User: A glutamate on one strand of my target lies near a tyrosine and a leucine, an acid among bulky neighbours. The target is an (S)-ureidoglycine aminohydrolase cupin domain-containing protein from Actinomycetes, possibly just one domain of it.

Target: MNEPELAAQRLLAQDAATVPVEHTPVDARDVVEGHPTQGAQTLHVQDVVEVGVWEITSGVVEDIETEEAFVVLSGRGRIEFADGSSLALHAGTVVRLQAGDRTRWTVYETLRKLYVLLPDSAKEVTS

Starting minibinder: NEAREAYIAMLRERIAELSAEKAMLERILKDVPLSLSEQHRVFQDIRYAELGMRRAREEIEKNQ

The two are predicted to dock like this:
């Protein structure tokens, strides 16, 4: 392999902030307020690890999370957890989510995150 | 020997179980309307089944 081919294999996106993401309405069962739309674009998968981009427009939604770390690329919002804690979200915010976390996302400005899905050791040991 | 053969047989049974789980999950993707989040979870579960099968096959090869 030559230098240009090696570089192409390493490059997942020139700019994660501008990766095209197709949106669909958030499932009505998960919407608390507004008419948010969301989408995700997978950039890389190795076994159970995934790197991708997720984006959601303004509104309030609820979710049950997976093992994940993410960085906010753009937008503004807040994430609330079942234990009553909450985090403000803005460009540069880095968050670690644990599988099973019940969350409420309040999105003030269309929010885009780069995420890495991480191994869930509970799923590996139940095999 | 008998212990080694029993271990390999257990691993083959595990592969069959994971293969059936994967097939069921693939049927769900095809036949059940799922939200984006639900689809993503099913894809993740398929990847776990695939990883388990690969690890079991590798373990069988090490013991043959």
């Amino acid at each position: 392999m030559n230098e240009p081919e090696l570089a192409a294999q390493r490059l997942l996106a020139q700019d994660a902030a501008t990766v095209p993401v197709e949106h669909t309405p958030v499932d009505a069962r998960d919407v608390v307020e507004g008419h948010p739309t969301q989408g995700a674009q997978t950039l890389h998968v190795q076994d159970v690890v995934e790197v991708g981009v997720w984006e959601i427009t303004s509104g309030v939604v609820e979710d049950i999370e997976t093992e994940e770390a993410f960085v906010v690329l753009s937008g503004r919002g807040r994430i609330e957890f079942a234990d009553g804690s909450s985090l403000a979200l803005h460009a540069g915010t880095v968050v670690r989510l644990q599988a099973g976390d019940r969350t409420r996302w309040t999105v003030y400005e269309t929010l885009r995150k780069l995420y890495v899905l991480l191994p869930d050791s509970a799923k590996e040991v139940t095999s | 020997n008998e212990a080694r053969e029993a271990y390999i047989a257990m691993l083959r049974e595990r592969i069959a179980e994971l293969s059936a789980e994967k097939a069921m999950l693939e049927r769900i993707l095809k036949d059940v309307p799922l939200s984006l989040s639900e689809q993503h979870r099913v894809f993740q579960d398929i990847r776990y089944a695939e990883l388990g099968m690969r690890r079991a096959r590798e373990e069988i090869e090490k013991n043959q």

How do they meet?

Advisor: The structures and outcomes here all come from computational prediction, with no binding measured. Your glutamate is target Glu50, met by His40 and Arg47 on the binder's second helix. That helix runs from target Arg29 and Gln38, past Val48, toward the target's C-terminal tail.

User: Does predicted binding survive R14L, R41M and L51K intact?

Advisor: No, it is predicted to weaken sharply, so the starting design remains the running best. Binder Arg41 originally pairs with target Asp63 and hydrogen-bonds to the Ile64 backbone, Leu51 rests against target Asp47, and Arg14 grazes the tail. The mutant cannot be placed reliably, so there are no new contacts to show which mutation is responsible.

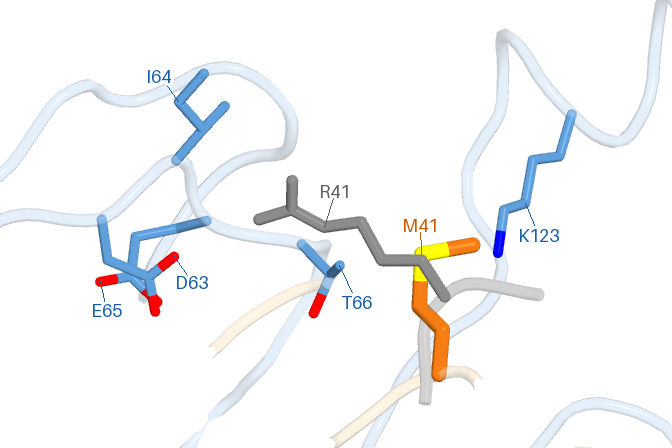
R41M, with the old side chain gray, the new one orange, and target residues including Asp63 and Ile64 blue. These views use one predicted model apiece and draw its polar contacts as dashes; a bond that most other predictions lack is treated as absent in the text.

User: Does H40R improve predicted binding, or is it a liability?

Advisor: It improves predicted binding and becomes the running best. Binder His40 hydrogen-bonds to target Glu50 and lies against Tyr115 and Leu117. Arginine makes a salt bridge with Glu50, hydrogen-bonds to Tyr115 and touches target Ala40. Its reach and positive charge probably suit this acidic spot, outweighing the loss of binder Arg41's backbone hydrogen bond.

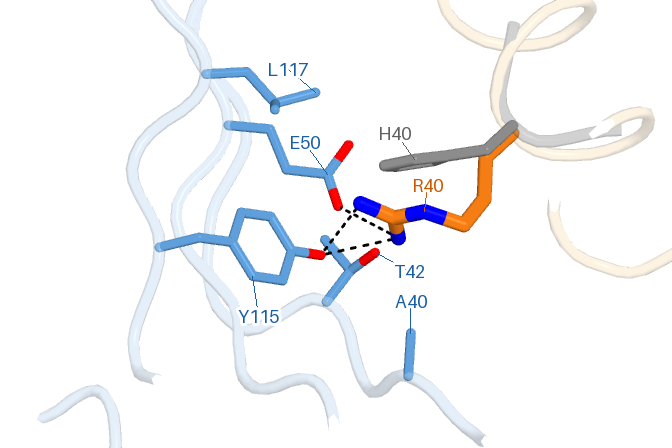
H40R beside target Ala40, Glu50, Tyr115 and Leu117.

User: Classify the mutant with E50I, G52N and A56L: is it expected to enhance affinity, reduce it or be neutral?

Advisor: It is predicted to enhance affinity, and all three mutations carry forward. None of the old residues holds a steady target contact. Now binder Asn52 hydrogen-bonds to the backbone of target Lys123 and Val125, while Leu56 settles against Val125. Binder Ile50 makes no lasting contact. A grip on the tail is the likely gain, though the mutations' shares cannot be separated here.

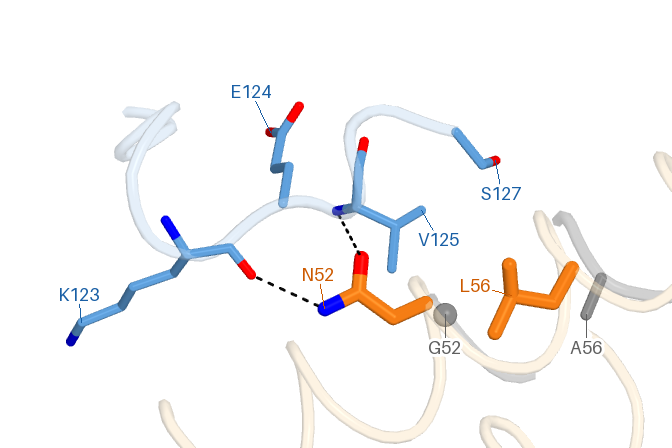
G52N and A56L with target Lys123, Glu124 and Val125.

User: Say whether combining K30A, E38D, F43K and R55K hurts or helps modelled binding.

Advisor: It helps in the prediction, giving a new running best. Binder Asp38, like the glutamate before it, pairs with target Arg29 while sitting near the similarly charged Asp27. Lys55 keeps arginine's contacts with target Glu124 and Val125, and positions 30 and 43 have no steady partner. Binder Ser37 gains a hydrogen bond to target Gln38, while Gln44 leaves target Leu117. These small changes do not clearly explain the gain.

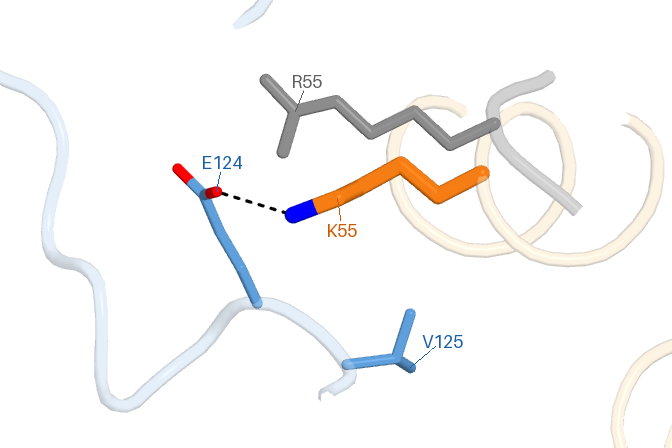
R55K beside target Glu124 and Val125.

User: Is binding expected to survive E59T intact?

Advisor: Yes, predicted binding is about the same, and the running best stays. Glutamate and threonine at binder position 59 both only brush Ser127, the target's last residue, so there seems little to lose.

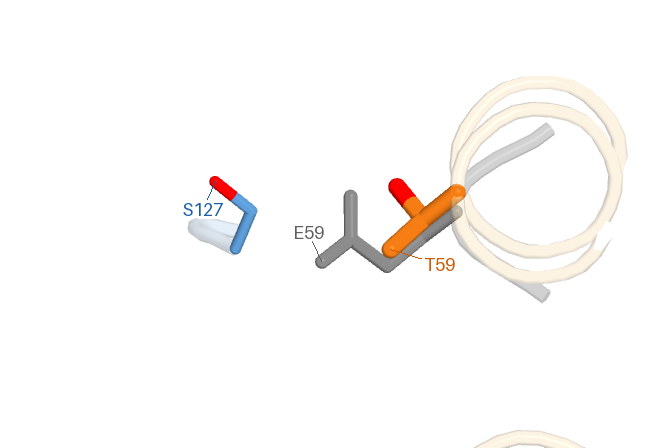
E59T near target Ser127.

User: Is L56W a predicted improvement or a liability?

Advisor: Neither; it is computed to be neutral, and Leu56 stays. Binder leucine touches target Val125, and tryptophan extends that contact to Thr126 and Ser127. Covering more of the tail's tip apparently adds little.

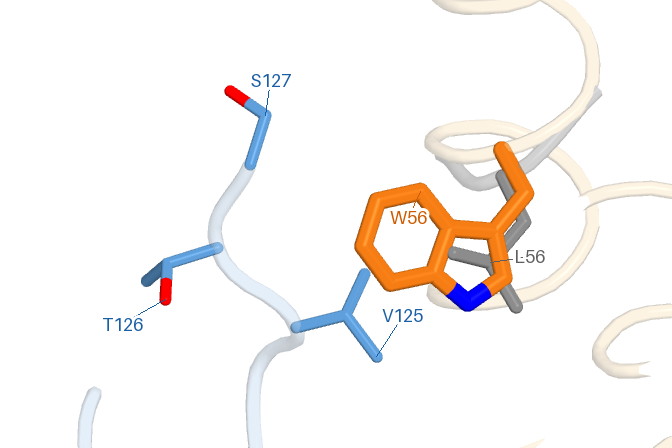
L56W with target Val125, Thr126 and Ser127.

User: How would you classify N52M for predicted affinity?

Advisor: Affinity-reducing in the model, so Asn52 stays. Methionine lies against target Glu124 and Thr126 but cannot reproduce asparagine's hydrogen bonds to the tail backbone. Binder Lys55 and Leu56 also lose touch with target Val125. This suggests that the amide holds the tail where neighbouring side chains can reach it.

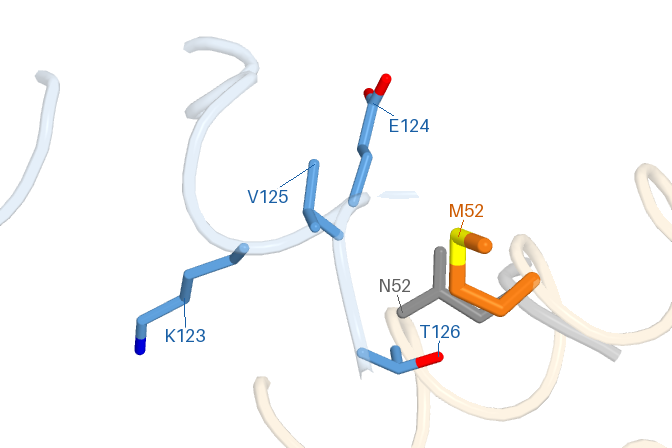
N52M with target Lys123, Glu124, Val125 and Thr126.

User: Does R54N hurt or help predicted binding?

Advisor: Neither, by the prediction, and it is not kept. Binder Arg54 forms a salt bridge with target Asp47, whereas asparagine finds no stable partner. That bridge appears dispensable, perhaps because water competes well for both charges.

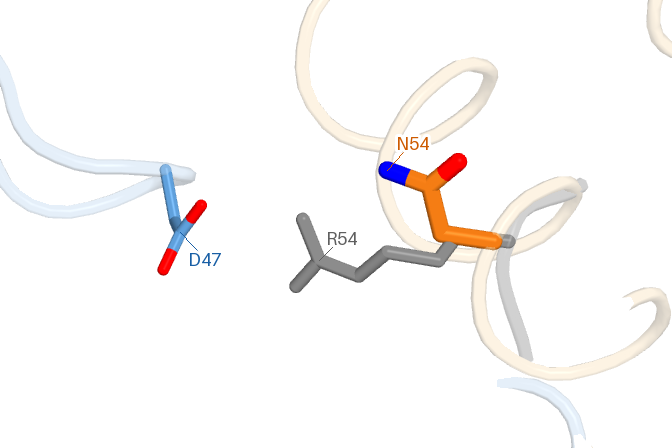
R54N beside target Asp47.

User: Does modelled binding come through K55R intact?

Advisor: Yes, it is predicted to be intact, with Lys55 remaining in the running best. Either binder residue pairs with target Glu124 and leans on Val125. Since this reverses R55K alone, that mutation probably did not drive the earlier gain.

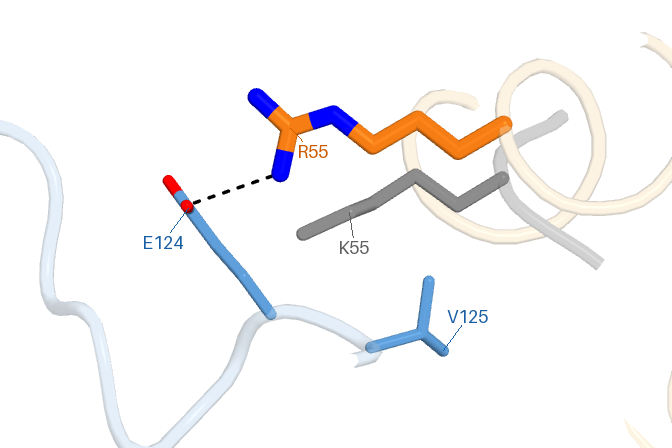
K55R beside target Glu124 and Val125.

User: Do R40K, R41M, L51M and K55I together improve predicted binding, or are they a liability?

Advisor: They are a predicted liability and are dropped. Binder Lys40 pairs with target Glu68, giving up arginine's bonds to Glu50 and Tyr115. Met41 loses target Asp63, and Ile55 touches the tail without a bridge to Glu124, while Met51 keeps leucine's contacts. Binder Ser37 and Asp38 also lose their partners. The combined loss of polar contacts is a plausible cause.

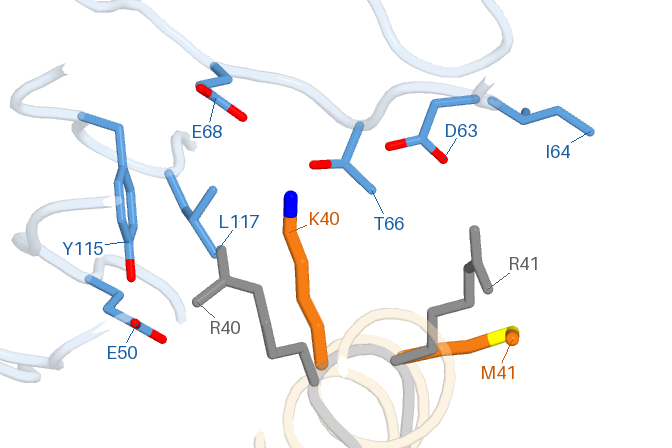
R40K and R41M with target Glu50, Asp63, Glu68 and Tyr115.

User: Classify L36Y with D38Q and K55R by expected affinity.

Advisor: The mutant is predicted to reduce affinity, so the running best holds. Binder Tyr36 keeps leucine's contacts with target Gln38 and Gly39 and adds Ala40 and Trp54. However, binder Gln38 loses the bridge to target Arg29, and Ser37 loses its hydrogen bond. K55R is neutral alone, which points toward L36Y, D38Q or both.

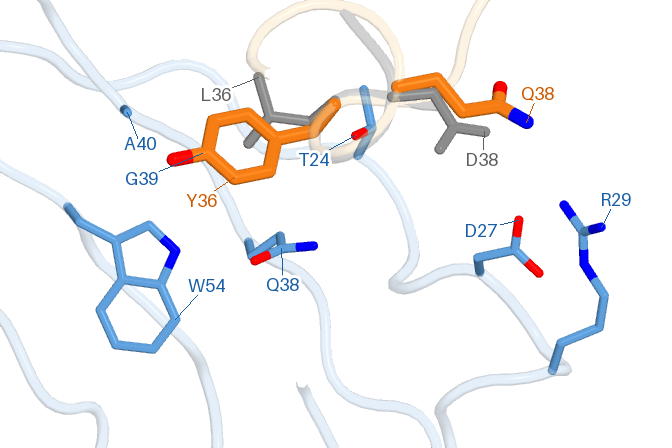
L36Y and D38Q with target Asp27, Arg29, Gln38 and Trp54.

User: Say whether R14G, S37Q and R41Y hurt or help computed binding.

Advisor: Neither; predicted binding is about level, and they are not carried forward. Binder Tyr41 replaces the salt bridge to target Asp63 with a hydrogen bond, also bonding to the Ile64 backbone and touching Thr66. Gln37 gives up serine's bond to target Gln38, and Gly14 loses only a faint brush with the tail. Tyrosine may substitute adequately for arginine, or gains and losses may cancel.

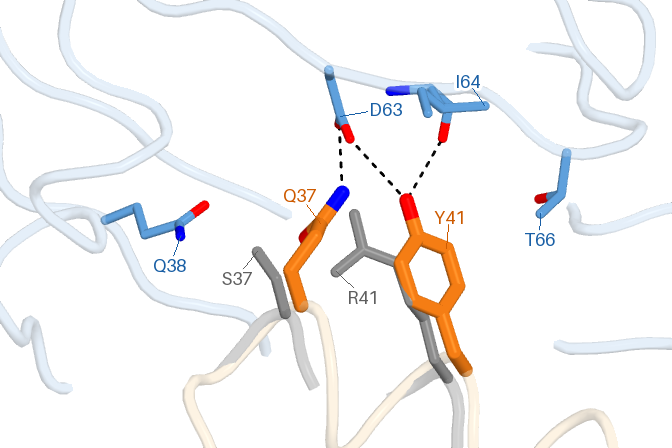
R41Y and S37Q with target Gln38, Asp63, Ile64 and Thr66.

User: Does predicted binding survive Y48T, L51I and E59F?

Advisor: No, it weakens greatly in the model, and the mutant is set aside. Binder Tyr48 lies against target Val48, Lys123 and Glu124 and hydrogen-bonds to the Asp120 backbone, but threonine hardly reaches this region. Ile51 touches target Val48 and Pro119, and Phe59 meets Ser127. The binder shifts, losing its bonds to target Arg29 and Gln38. Removing the ring is the likeliest cause, though it is not isolated.

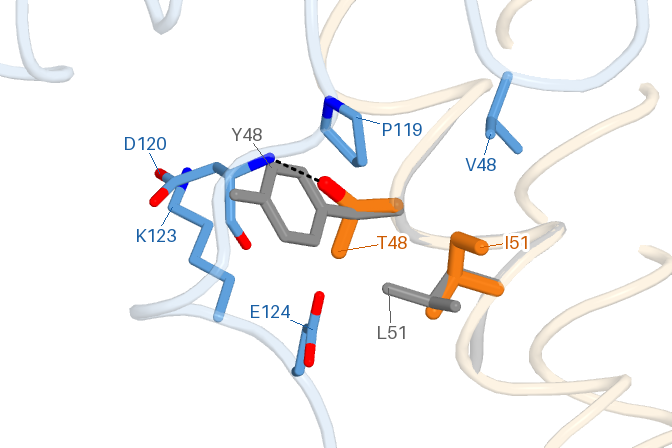
Y48T and L51I, with the old binder laid onto the new pose, near target Val48, Pro119, Asp120, Lys123 and Glu124.

User: Are R14M, E17D, S19A and D31N an expected improvement or a liability?

Advisor: Neither; they are predicted to be neutral, leaving the running best unchanged. All lie on the binder's first helix. Met14 skims the target's tail much as arginine does, and the other positions have no persistent contact before or after.

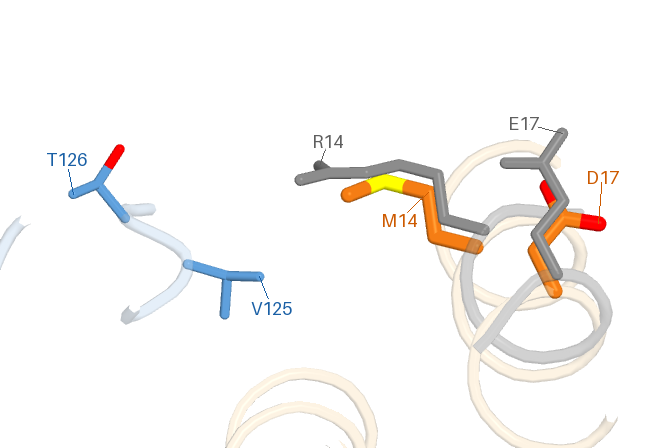
R14M and E17D with target Val125 and Thr126.

User: How does the R41L, Q44N and Y48Q mutant classify for predicted affinity?

Advisor: Strongly affinity-reducing in the prediction, and it is discarded. It replaces binder Arg41, which pairs with target Asp63, Gln44, which bonds to the target Val48 backbone, and Tyr48, which sits against the tail. No dependable bound arrangement emerges. The result fits an important role for Tyr48, but the other mutations may contribute.

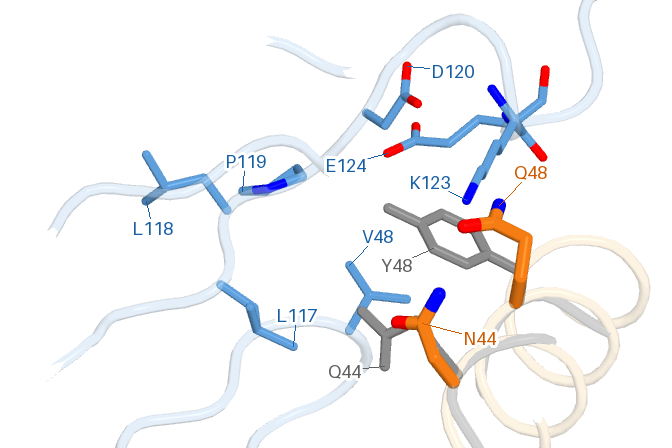
Y48Q and Q44N, laid onto the earlier design's pose, near target Val48, Asp120, Lys123 and Glu124.

User: Do L36Y, L51F, N52D and E59S hurt or help predicted binding?

Advisor: They hurt predicted binding badly and are not kept. Binder Asp52 still touches target Val125 but loses asparagine's backbone hydrogen bonds. Aspartate lacks the amide donor and brings negative charge near target Glu124, which may explain part of the drop. Tyr36 reaches target Trp54, Phe51 lies on Asp47 and Val48, and Ser59 leaves the tail. The bonds to target Arg29 and Gln38 also disappear.

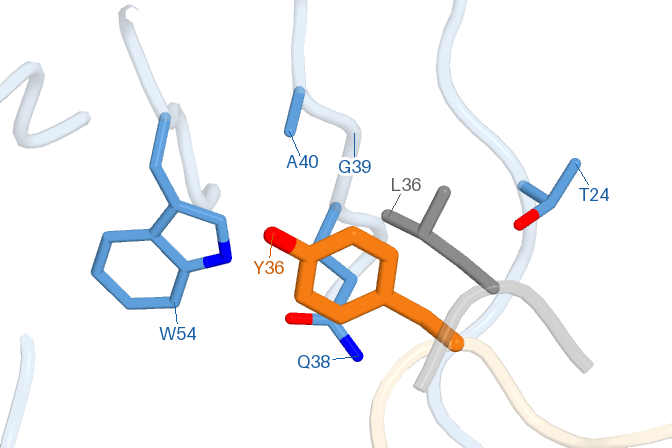
L36Y with target Gln38, Gly39, Ala40 and Trp54.

User: Which design is best overall?

Advisor: The one carrying K30A, E38D, H40R, F43K, E50I, G52N, R55K and A56L. It is predicted to bind far better than the start, with a confidently modelled interface.

Final design: NEAREAYIAMLRERIAELSAEKAMLERILADVPLSLSDQRRVKQDIRYAILNMRKLREEIEKNQ

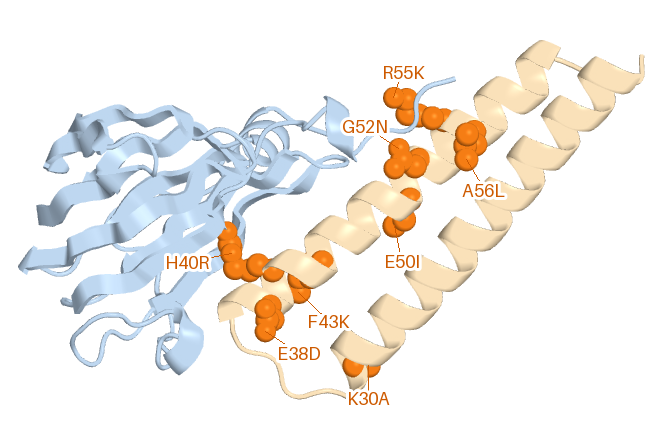
The final complex, with the target pale blue, the binder pale orange and side chains that differ from the start as orange spheres.

User: What does this target want from a binder?

Advisor: The predictions favor a helix that meets the target's acids and holds its tail. Single mutations give the clearest support to binder Arg40, which reaches target Glu50 and Tyr115, and Asn52, whose amide bonds to the tail backbone. Combined mutants suggest keeping Tyr48 against the tail, an acid at 38 for target Arg29, and a hydrogen-bond donor at 41 for target Asp63. Binder Arg47 also pairs with target Glu50, though it is never varied.

Leucine or tryptophan serves at binder position 56, and lysine or arginine at 55, while 54, 59 and the first-helix positions show room for change. The predictions disfavor methionine at 52, and combinations that put aspartate there, shrink Tyr48, place tyrosine at 36 or strip several salt bridges at once.